# Designing a minibinder against a bacterial DUF3291 protein

The starting design is a helical minibinder of 66 residues that lays its second and third helices against a bacterial DUF3291 domain-containing protein. Every structure and every effect on binding described here is computed, and none is measured.

Target sequence: MFASVTRLRVRSLRYVPGFLWMTFLSQRQVVRAPEFVGGKLLIDARRTFWTLTAWGSERAMKAFRGSGPHAKVMPKLLEWCDEASYAHWISESDAIPSWPEAYEHLQSEGRLSRVAHPSRNHEAREFARPRLSPLIGQDLKPVRSSEGVSAR

Starting binder: SEEEEAEEEKEKLVAEFEKLVGEDIENEEVAEGFKMMLEIAMKLMDPKEALELMKKNFRKYAKLAQ

The two are predicted to dock like this:
Amino acid sequence: MFASVTRLRVRSLRYVPGFLWMTFLSQRQVVRAPEFVGGKLLIDARRTFWTLTAWGSERAMKAFRGSGPHAKVMPKLLEWCDEASYAHWISESDAIPSWPEAYEHLQSEGRLSRVAHPSRNHEAREFARPRLSPLIGQDLKPVRSSEGVSAR
Amino acid sequence: SEEEEAEEEKEKLVAEFEKLVGEDIENEEVAEGFKMMLEIAMKLMDPKEALELMKKNFRKYAKLAQ
Repeated sequence: MFASVTRLRVRSLRYVPGFLWMTFLSQRQVVRAPEFVGGKLLIDARRTFWTLTAWGSERAMKAFRGSGPHAKVMPKLLEWCDEASYAHWISESDAIPSWPEAYEHLQSEGRLSRVAHPSRNHEAREFARPRLSPLIGQDLKPVRSSEGVSAR
Repeated sequence: SEEEEAEEEKEKLVAEFEKLVGEDIENEEVAEGFKMMLEIAMKLMDPKEALELMKKNFRKYAKLAQ
């Protein structure tokens, strides 16, 4: 199973509405993406957003990343975020990785994405541990077409 | 209780926003998205401040969704 974790800190509250909107569109995209196994979102009080996704293949994750709403948001993150990092790994389990496991991968092999206004922590490659607080996010599950969903 | 009153206030703020969004947004899925965005913002800041921030911004994103 191919796993991907992304940690994004939005640098100001003024960018939160745009970030949340693009996150909403990206969530609609990912649950319909081929080979998407599942994922989860964690929201930290310090405007830090963690996304964890699991895939049947690296190719499937890259196809999702490079298309649709997710591809459209990538340039905006350059301006909106002051911390942006990610890690990818192969998981031997078929369970969605835990946040502690994802954090360990980010710490040991994480890569920085470019941001126009990097924070001191971003430049130093320092990552705060994700808070498993009441601000927890939601599980992301693949849409099952056989269940028959009414359109409205 | 104070917790029940706080939750009722949040529900009133969400209802106010839903009404405002409903006046401009016909797509039900998009309108639900804006509601969820307010609920998340209310976890990141004061609920009244979250509402004002969302009211200030949602029409911009609604135009992009249509």

From binder helix 2, Phe34 rests on the target's Trp21, Met37 on its Leu20 and Trp21, and Ile40 on its Leu20 and Ile43. Binder Glu29 forms a salt bridge with target Arg28, while binder Lys43, Leu44 and the loop residue Met45 meet target Leu135, Val16 and Leu13, respectively. From helix 3, Leu53, Met54 and Asn57 gather around target Pro17, Tyr61 covers target Gly18 and Trp21, and Ala65 also touches that tryptophan.

Mutations are always in the binder. Each mutant is built on, and compared with, the template, meaning the best design so far.

## The face around the target's Leu20 and Trp21

Y61T is superior by the score and becomes the template. The tyrosine in helix 3 lies against target Gly18 and Trp21, whereas threonine touches only Trp21, and binder Leu53 loses contact with target Pro17. Since the prediction improves as contact shrinks, a smaller side chain may simply fit better beside the tryptophan.

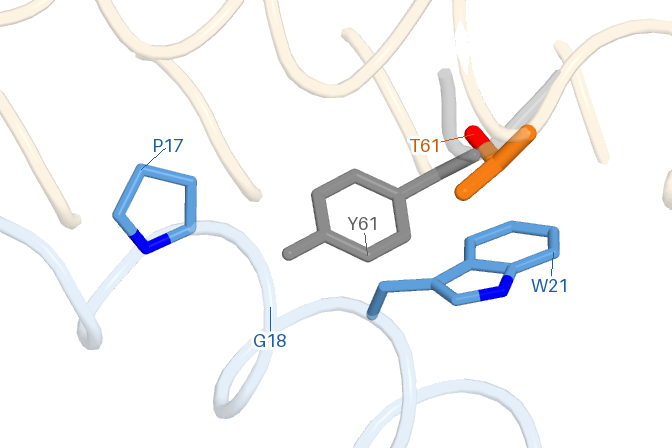
Y61T near target Pro17, Gly18 and Trp21, with the old side chain gray, the new one orange and target residues blue. Each close-up shows one of several predicted models, with close polar atoms joined by dashes; the text counts only contacts that most of the models share.

E29D/M37A/I40A/K43N is far inferior by the score, and the binder can no longer be placed reliably. In the template, Met37 covers target Leu20, Trp21 and Phe24, and Ile40 covers target Leu20, Ile43 and Ile136. Alanines probably leave this hydrophobic surface unfilled. However, the mutant also shortens Glu29, which pairs with target Arg28 and Arg32, and Lys43, which rests on target Leu135 and Ile136, so no single mutation can be blamed.

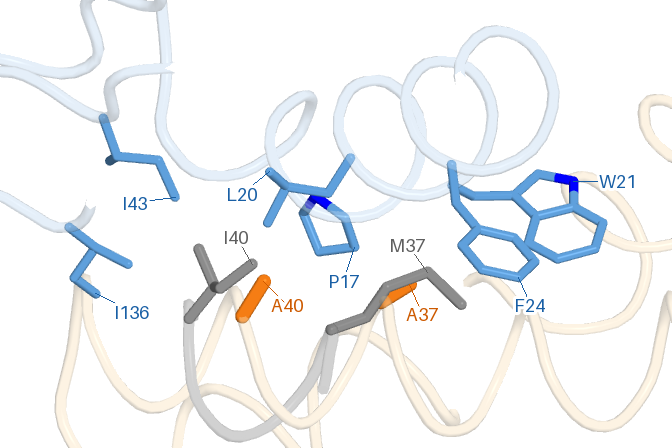
M37A and I40A with target Pro17, Leu20, Trp21, Phe24, Ile43 and Ile136.

With T61I, the design is far inferior by the score, and its position on the target becomes uncertain. Isoleucine branches at the beta carbon like threonine, but is larger and lacks the hydroxyl. The spot beside target Trp21 therefore seems to prefer something small or polar, even though tryptophan is itself largely hydrophobic.

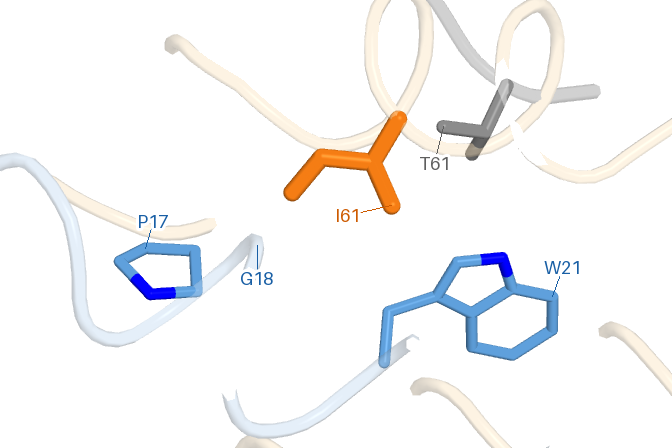
T61I beside target Pro17, Gly18 and Trp21.

E29L/K43Y/L44A also proves far inferior by the score, with no dependable binding geometry. Leucine cannot form Glu29's salt bridges to the target arginines, and tyrosine puts a rigid ring where Lys43 lies along target Leu135 and Ile136. Alanine trims Leu44, which only grazes target residues such as Leu13, Val16 and Phe49. Any of these changes could contribute.

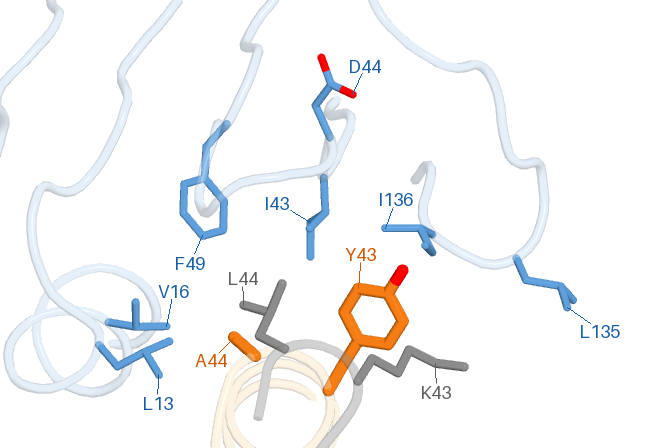
L44A and K43Y among target Leu13, Val16, Ile43, Asp44, Phe49, Leu135 and Ile136.

## Polar contacts at the edges of the site

E29Q/N57E is superior by the score and is carried forward. Gln29 gives up the arginine salt bridges and only brushes target Phe24 and Arg32. Where Asn57 touches target Pro17, the longer Glu57 reaches target Gly18, Trp21, Met22 and Trp80 and forms a salt bridge with Lys76. The binder shifts, bringing its Leu53 against target Arg14 and Pro17 and moving its Met37 off Trp21. The new contacts plausibly outweigh those surrendered.

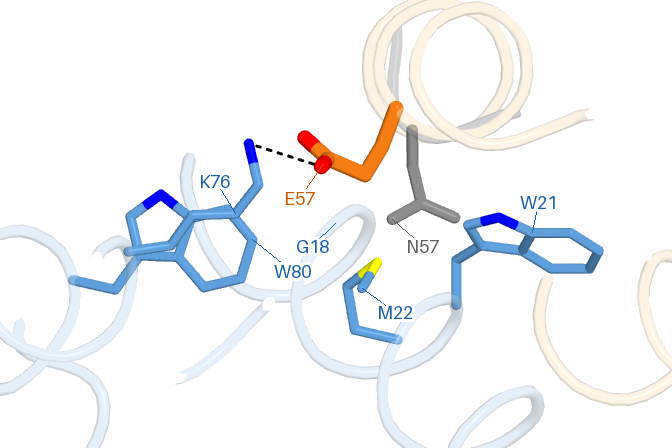
N57E with target Gly18, Trp21, Met22, Lys76 and Trp80, the old binder overlaid on the new pose.

Q29E/K43E comes out far inferior by the score. Glu29 recovers its salt bridges with target Arg28 and Arg32, but binder Glu57 loses target Lys76 and Met22. Lys43 has no lasting contact in this template, and Glu43 merely skims target Ile136. The cost may lie in those losses or in a negative charge near the hydrophobic strand.

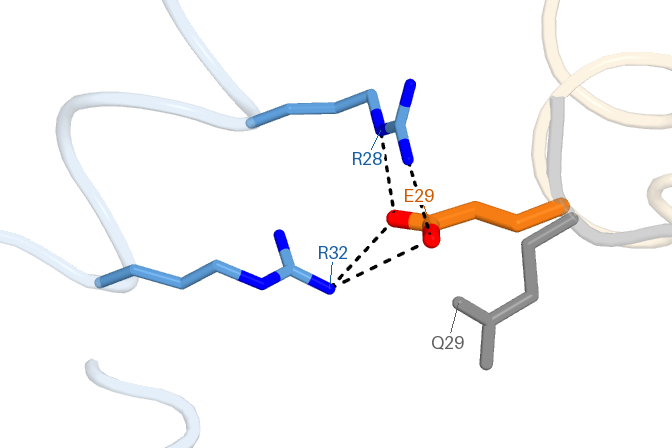
Q29E facing target Arg28 and Arg32.

T61N is about level by the score, so the template stays. In the current pose, Thr61 hydrogen-bonds to target Trp21 and touches Met22. Asparagine keeps the hydrogen bond and leans on Trp21 itself, while the binder shifts and exchanges several other contacts. Both residues are small and polar, which may be what this position needs.

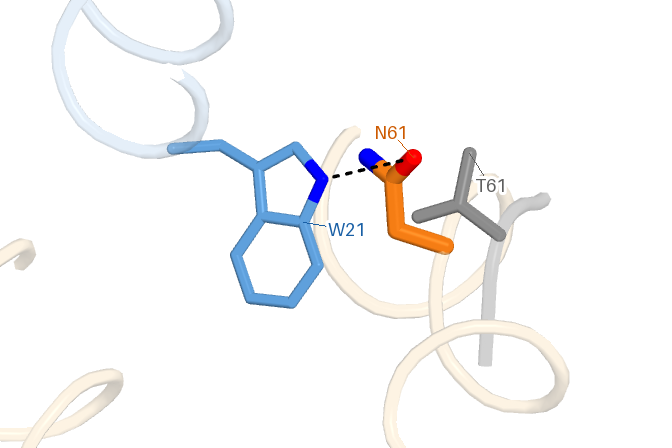
T61N at target Trp21, with the old binder overlaid on the new pose.

Q29E/V30I/M42Q/T61N is superior by the score and takes over as template. Glu29 again pairs with target Arg28 and Arg32, and position 30 trades Arg28 for Phe24, a natural partner for isoleucine. Asn61 holds the hydrogen bond to target Trp21, position 42 stays off the interface, and the pose shifts. T61N was neutral alone, so the gain presumably needs one or more of the others. Because Q29E is tolerated here, K43E becomes the likelier cause of the earlier drop.

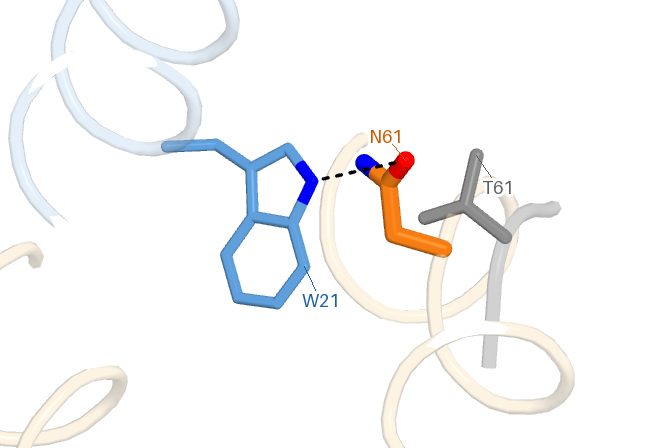
T61N next to target Trp21, the old binder superimposed on the new pose.

## Helices 2 and 3 along the target's Pro17

A41L/K43E/L44F/E57M is far inferior by the score. Leu41 reaches target Val16 and Pro17, where alanine only grazes Leu20, and Phe44 turns leucine's light touches into firm contact with target Leu13, Ile43, Ala45 and Arg47. Met57 exchanges target Gly18 for Trp21, and Glu43 drops the lysine's contact with Ile136. Binder Met45 and Met54 lose target Val16 and Pro17, respectively, suggesting that the added bulk displaces existing packing. The charge reversal at 43 may also hurt.

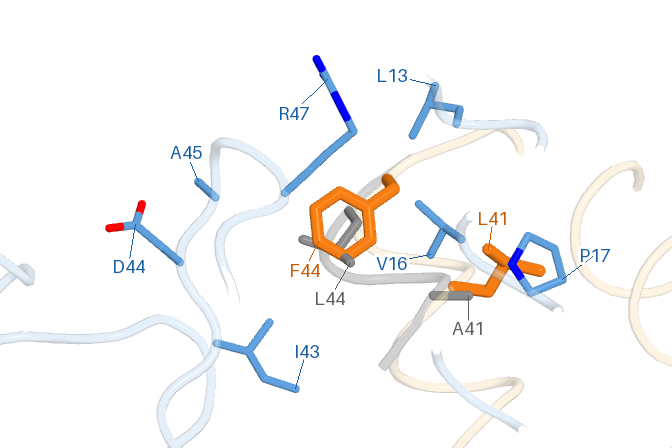
L44F and A41L with target Leu13, Val16, Pro17, Ile43, Asp44, Ala45 and Arg47.

E28R/G33I/E57M is likewise far inferior by the score, and yields no trustworthy pose. Binder Glu28 has no lasting target contact, but arginine would add positive charge near the target's own arginines. Gly33 sits close to target Phe24, where isoleucine may not fit, and methionine removes the polar group beside target Pro17 and Gly18. These possibilities cannot be separated.

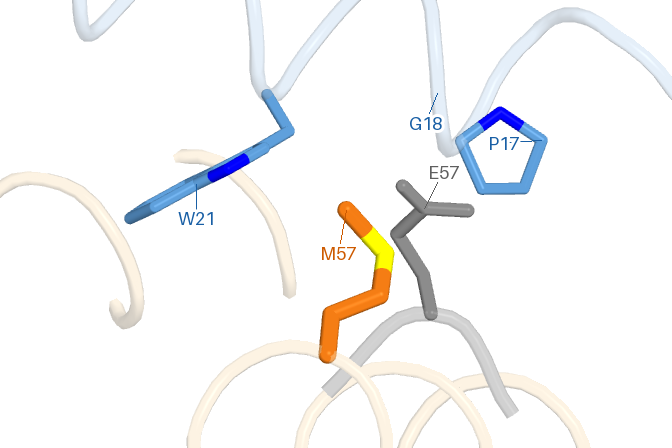
E57M near target Pro17, Gly18 and Trp21.

## The binder's periphery

A6L/D24K/E49L is superior by the score, and all three mutations are kept. Positions 6 and 24 lie in helix 1 and position 49 in helix 3, and none holds a steady contact with the target before or after. The only interface change is that binder Ala65 leaves target Trp21. The contacts do not explain the gain, though the binder's reduced negative charge could play a part.

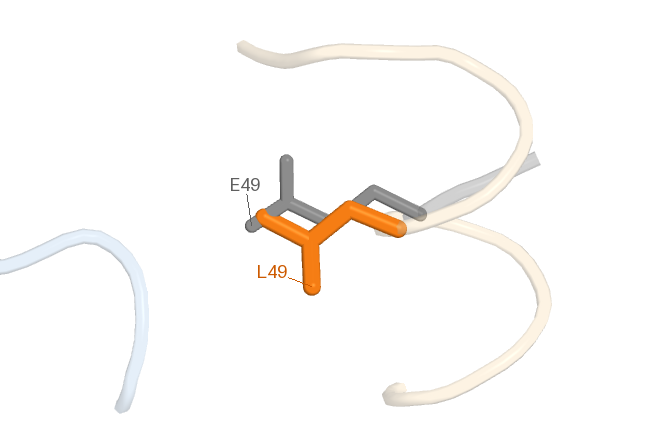
E49L, with no target residue near enough to be drawn.

## Around the target's Pro17, Gly18 and Trp21

F34Y/E57Q/L64E is superior by the score and supplies the next template. Tyr34 keeps an aromatic ring on target Trp21, and position 64 remains clear of the target. Gln57 retains contact with target Pro17 and Gly18 and adds a hydrogen bond to the Gly18 backbone. Its amide can donate such a bond, which a charged glutamate cannot. Binder Met37 also gains target Phe24, and binder Leu44 gains target Ile43. The hydrogen bond is an attractive explanation, but it is not tested separately.

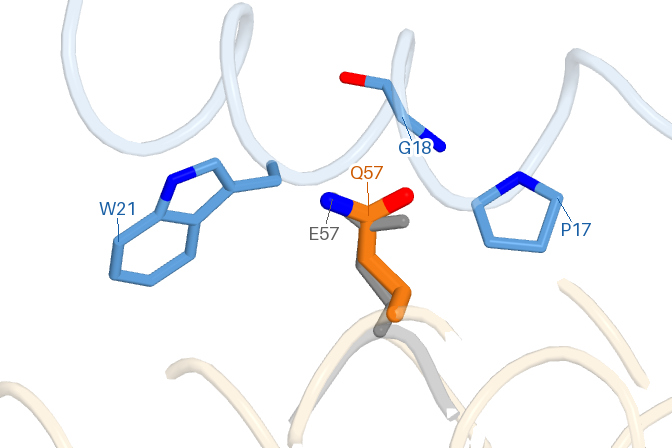
E57Q alongside target Pro17, Gly18 and Trp21.

By the score, I30Q/L53F is inferior. Ile30 lightly touches target Phe24 and Arg28, and Gln30 is similarly loose against Trp21 and Phe24. Phe53 extends leucine's contact with target Pro17 to Leu13 and Arg14. The ring may fit awkwardly, or losing the hydrophobic residue at 30 may cost more than the ring adds.

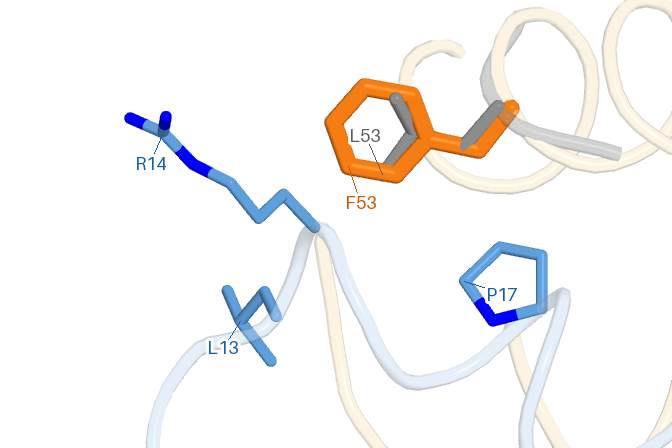
L53F against target Leu13, Arg14 and Pro17.

Y34W/M36V/L53I is inferior by the score as well. Trp34 still meets target Trp21 and Ile53 still meets Pro17, but Val36 loses methionine's faint touch on target Gln138, and binder Leu44 leaves target Ile43. Valine and isoleucine are poorer helix formers than the residues they replace, which might matter more than these modest contact changes.

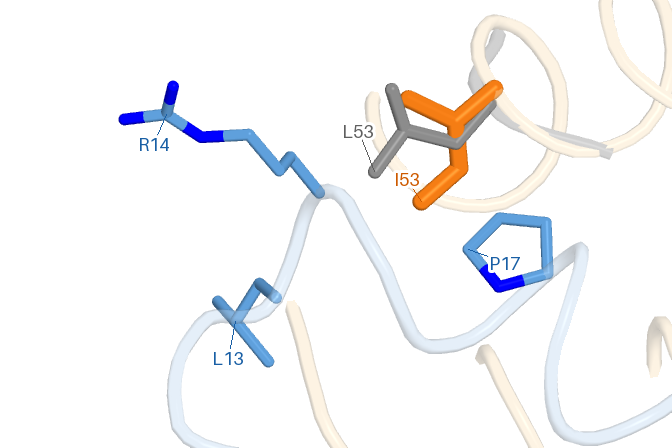
L53I near target Leu13, Arg14 and Pro17.

N27W/Y34I/L49I is far inferior by the score. Ile34 loses the tyrosine's contact with target Trp21, loop position 27 stays off the target, and Ile49 gives up a slight touch on target Leu13. Binder Phe17 now meets target Trp21 and Phe24, and binder Glu23 pairs with target Arg28, while binder Leu44 leaves target Ile43. Removing the ring at 34 may let the interface rearrange unfavorably.

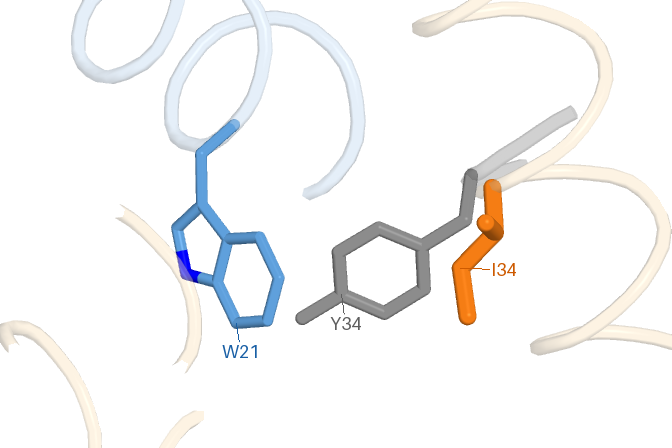
Y34I opposite target Trp21.

## Helix 2 between the target's helix and strands

M37F/I40K/L44N/L53I is far inferior by the score and has no credible placement. Phenylalanine replaces the flexible Met37 spanning target Leu20, Trp21 and Phe24. Lysine brings charge to Ile40's hydrophobic seat among target Leu20, Ile43 and Ile136, and asparagine replaces a leucine resting on that same Ile43. Burying polar groups here is probably costly, though M37F and the change at 53, beside target Pro17, may contribute.

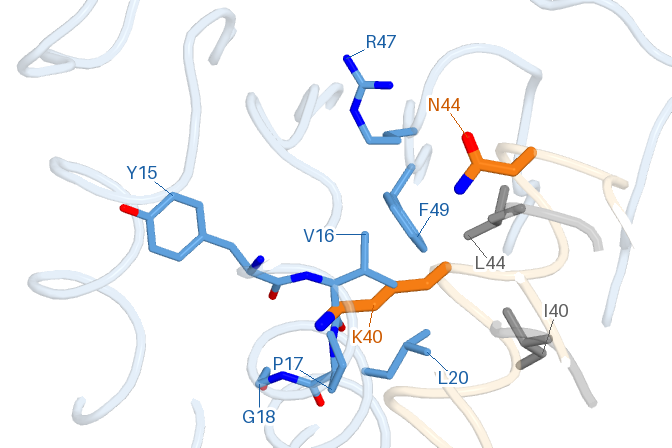
L44N and I40K, overlaid on the earlier design's pose, with target Tyr15, Val16, Pro17, Gly18, Leu20, Arg47 and Phe49.

For E29D/I40A/M54F/N61F, the result is far inferior by the score. The shorter Asp29 loses the salt bridge to target Arg28, and Ala40 scarcely reaches target Leu20 and Ile136. Phe54 adds target Leu20 to its Pro17 contact, and Phe61 lies on target Trp21 and Met22 without asparagine's hydrogen bond. Binder Gln57 loses its backbone hydrogen bond too. The added rings apparently cannot make up for these losses.

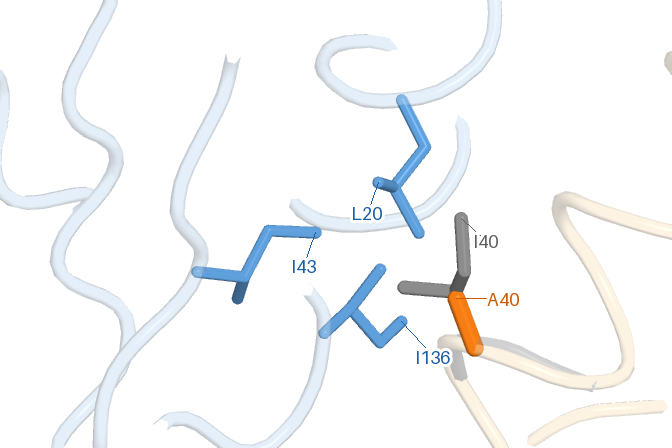
I40A facing target Leu20, Ile43 and Ile136.

Y34L/K43R is far inferior by the score. Leu34 still touches target Trp21, while Arg43 keeps the lysine's contacts with target Leu135 and Ile136 and adds a hydrogen bond to the Leu135 backbone. The contacts give no clear reason for the drop, although leucine may be a poor substitute for an aromatic ring against tryptophan.

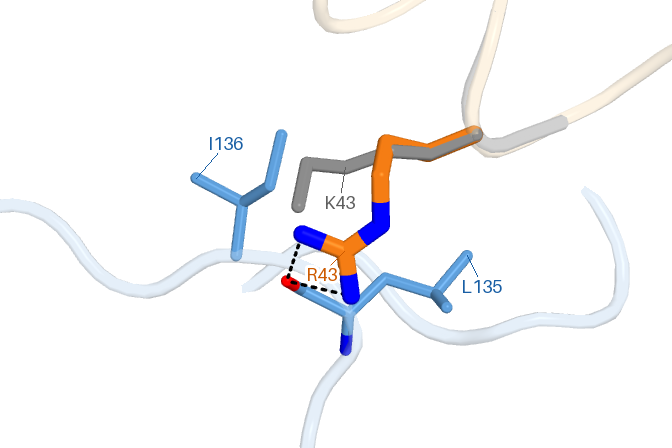
K43R beside target Leu135 and Ile136.

## The final design and what the target wants

The best design is the template produced by F34Y/E57Q/L64E. Relative to the start it carries A6L/D24K/V30I/F34Y/M42Q/E49L/N57Q/Y61N/L64E. It is far superior by the score, and its interface is predicted with confidence.

Final binder: SEEEELEEEKEKLVAEFEKLVGEKIENEEIAEGYKMMLEIAQKLMDPKLALELMKKQFRKNAKEAQ

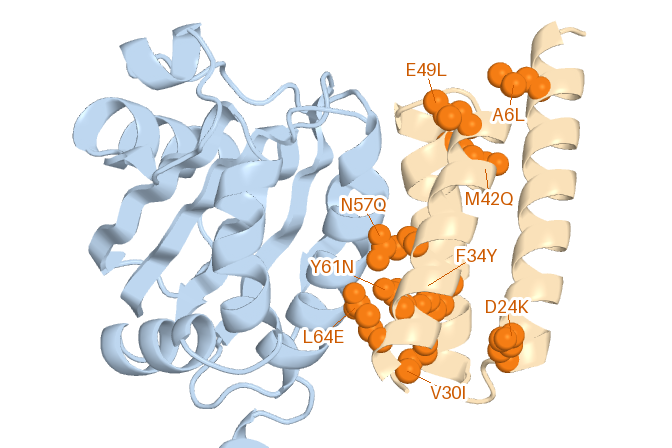
The final complex, with the target pale blue, the binder pale orange and side chains that differ from the start as orange spheres.

The predictions favor a hydrophobic center on binder helix 2, with Met37 across target Leu20, Trp21 and Phe24, Ile40 among target Leu20, Ile43 and Ile136, and Leu44 against target Ile43. Tyrosine or phenylalanine suits position 34, against target Trp21. Binder Met45 covers target Leu13 and Val16, while Leu53 and Met54 rest on target Pro17.

Around that center, the predictions favor well-placed polar groups. Binder position 61 suits a small residue, asparagine or threonine, that can hydrogen-bond to target Trp21, and Gln57 reaches the target's Gly18 backbone. Binder Glu29 pairs with target Arg28, although one improved mutant does without that bridge. Lysine is the safest choice at 43, along target Leu135 and Ile136.

The clearest thing to avoid is isoleucine at 61, which is tested alone. Other warnings come from combined mutations and are less certain: small or charged residues at 40, alanine at 37, aliphatic residues at 34, and replacements for Lys43, Leu44 or Leu53. Extra bulk often adds contacts against this target while making predicted binding worse.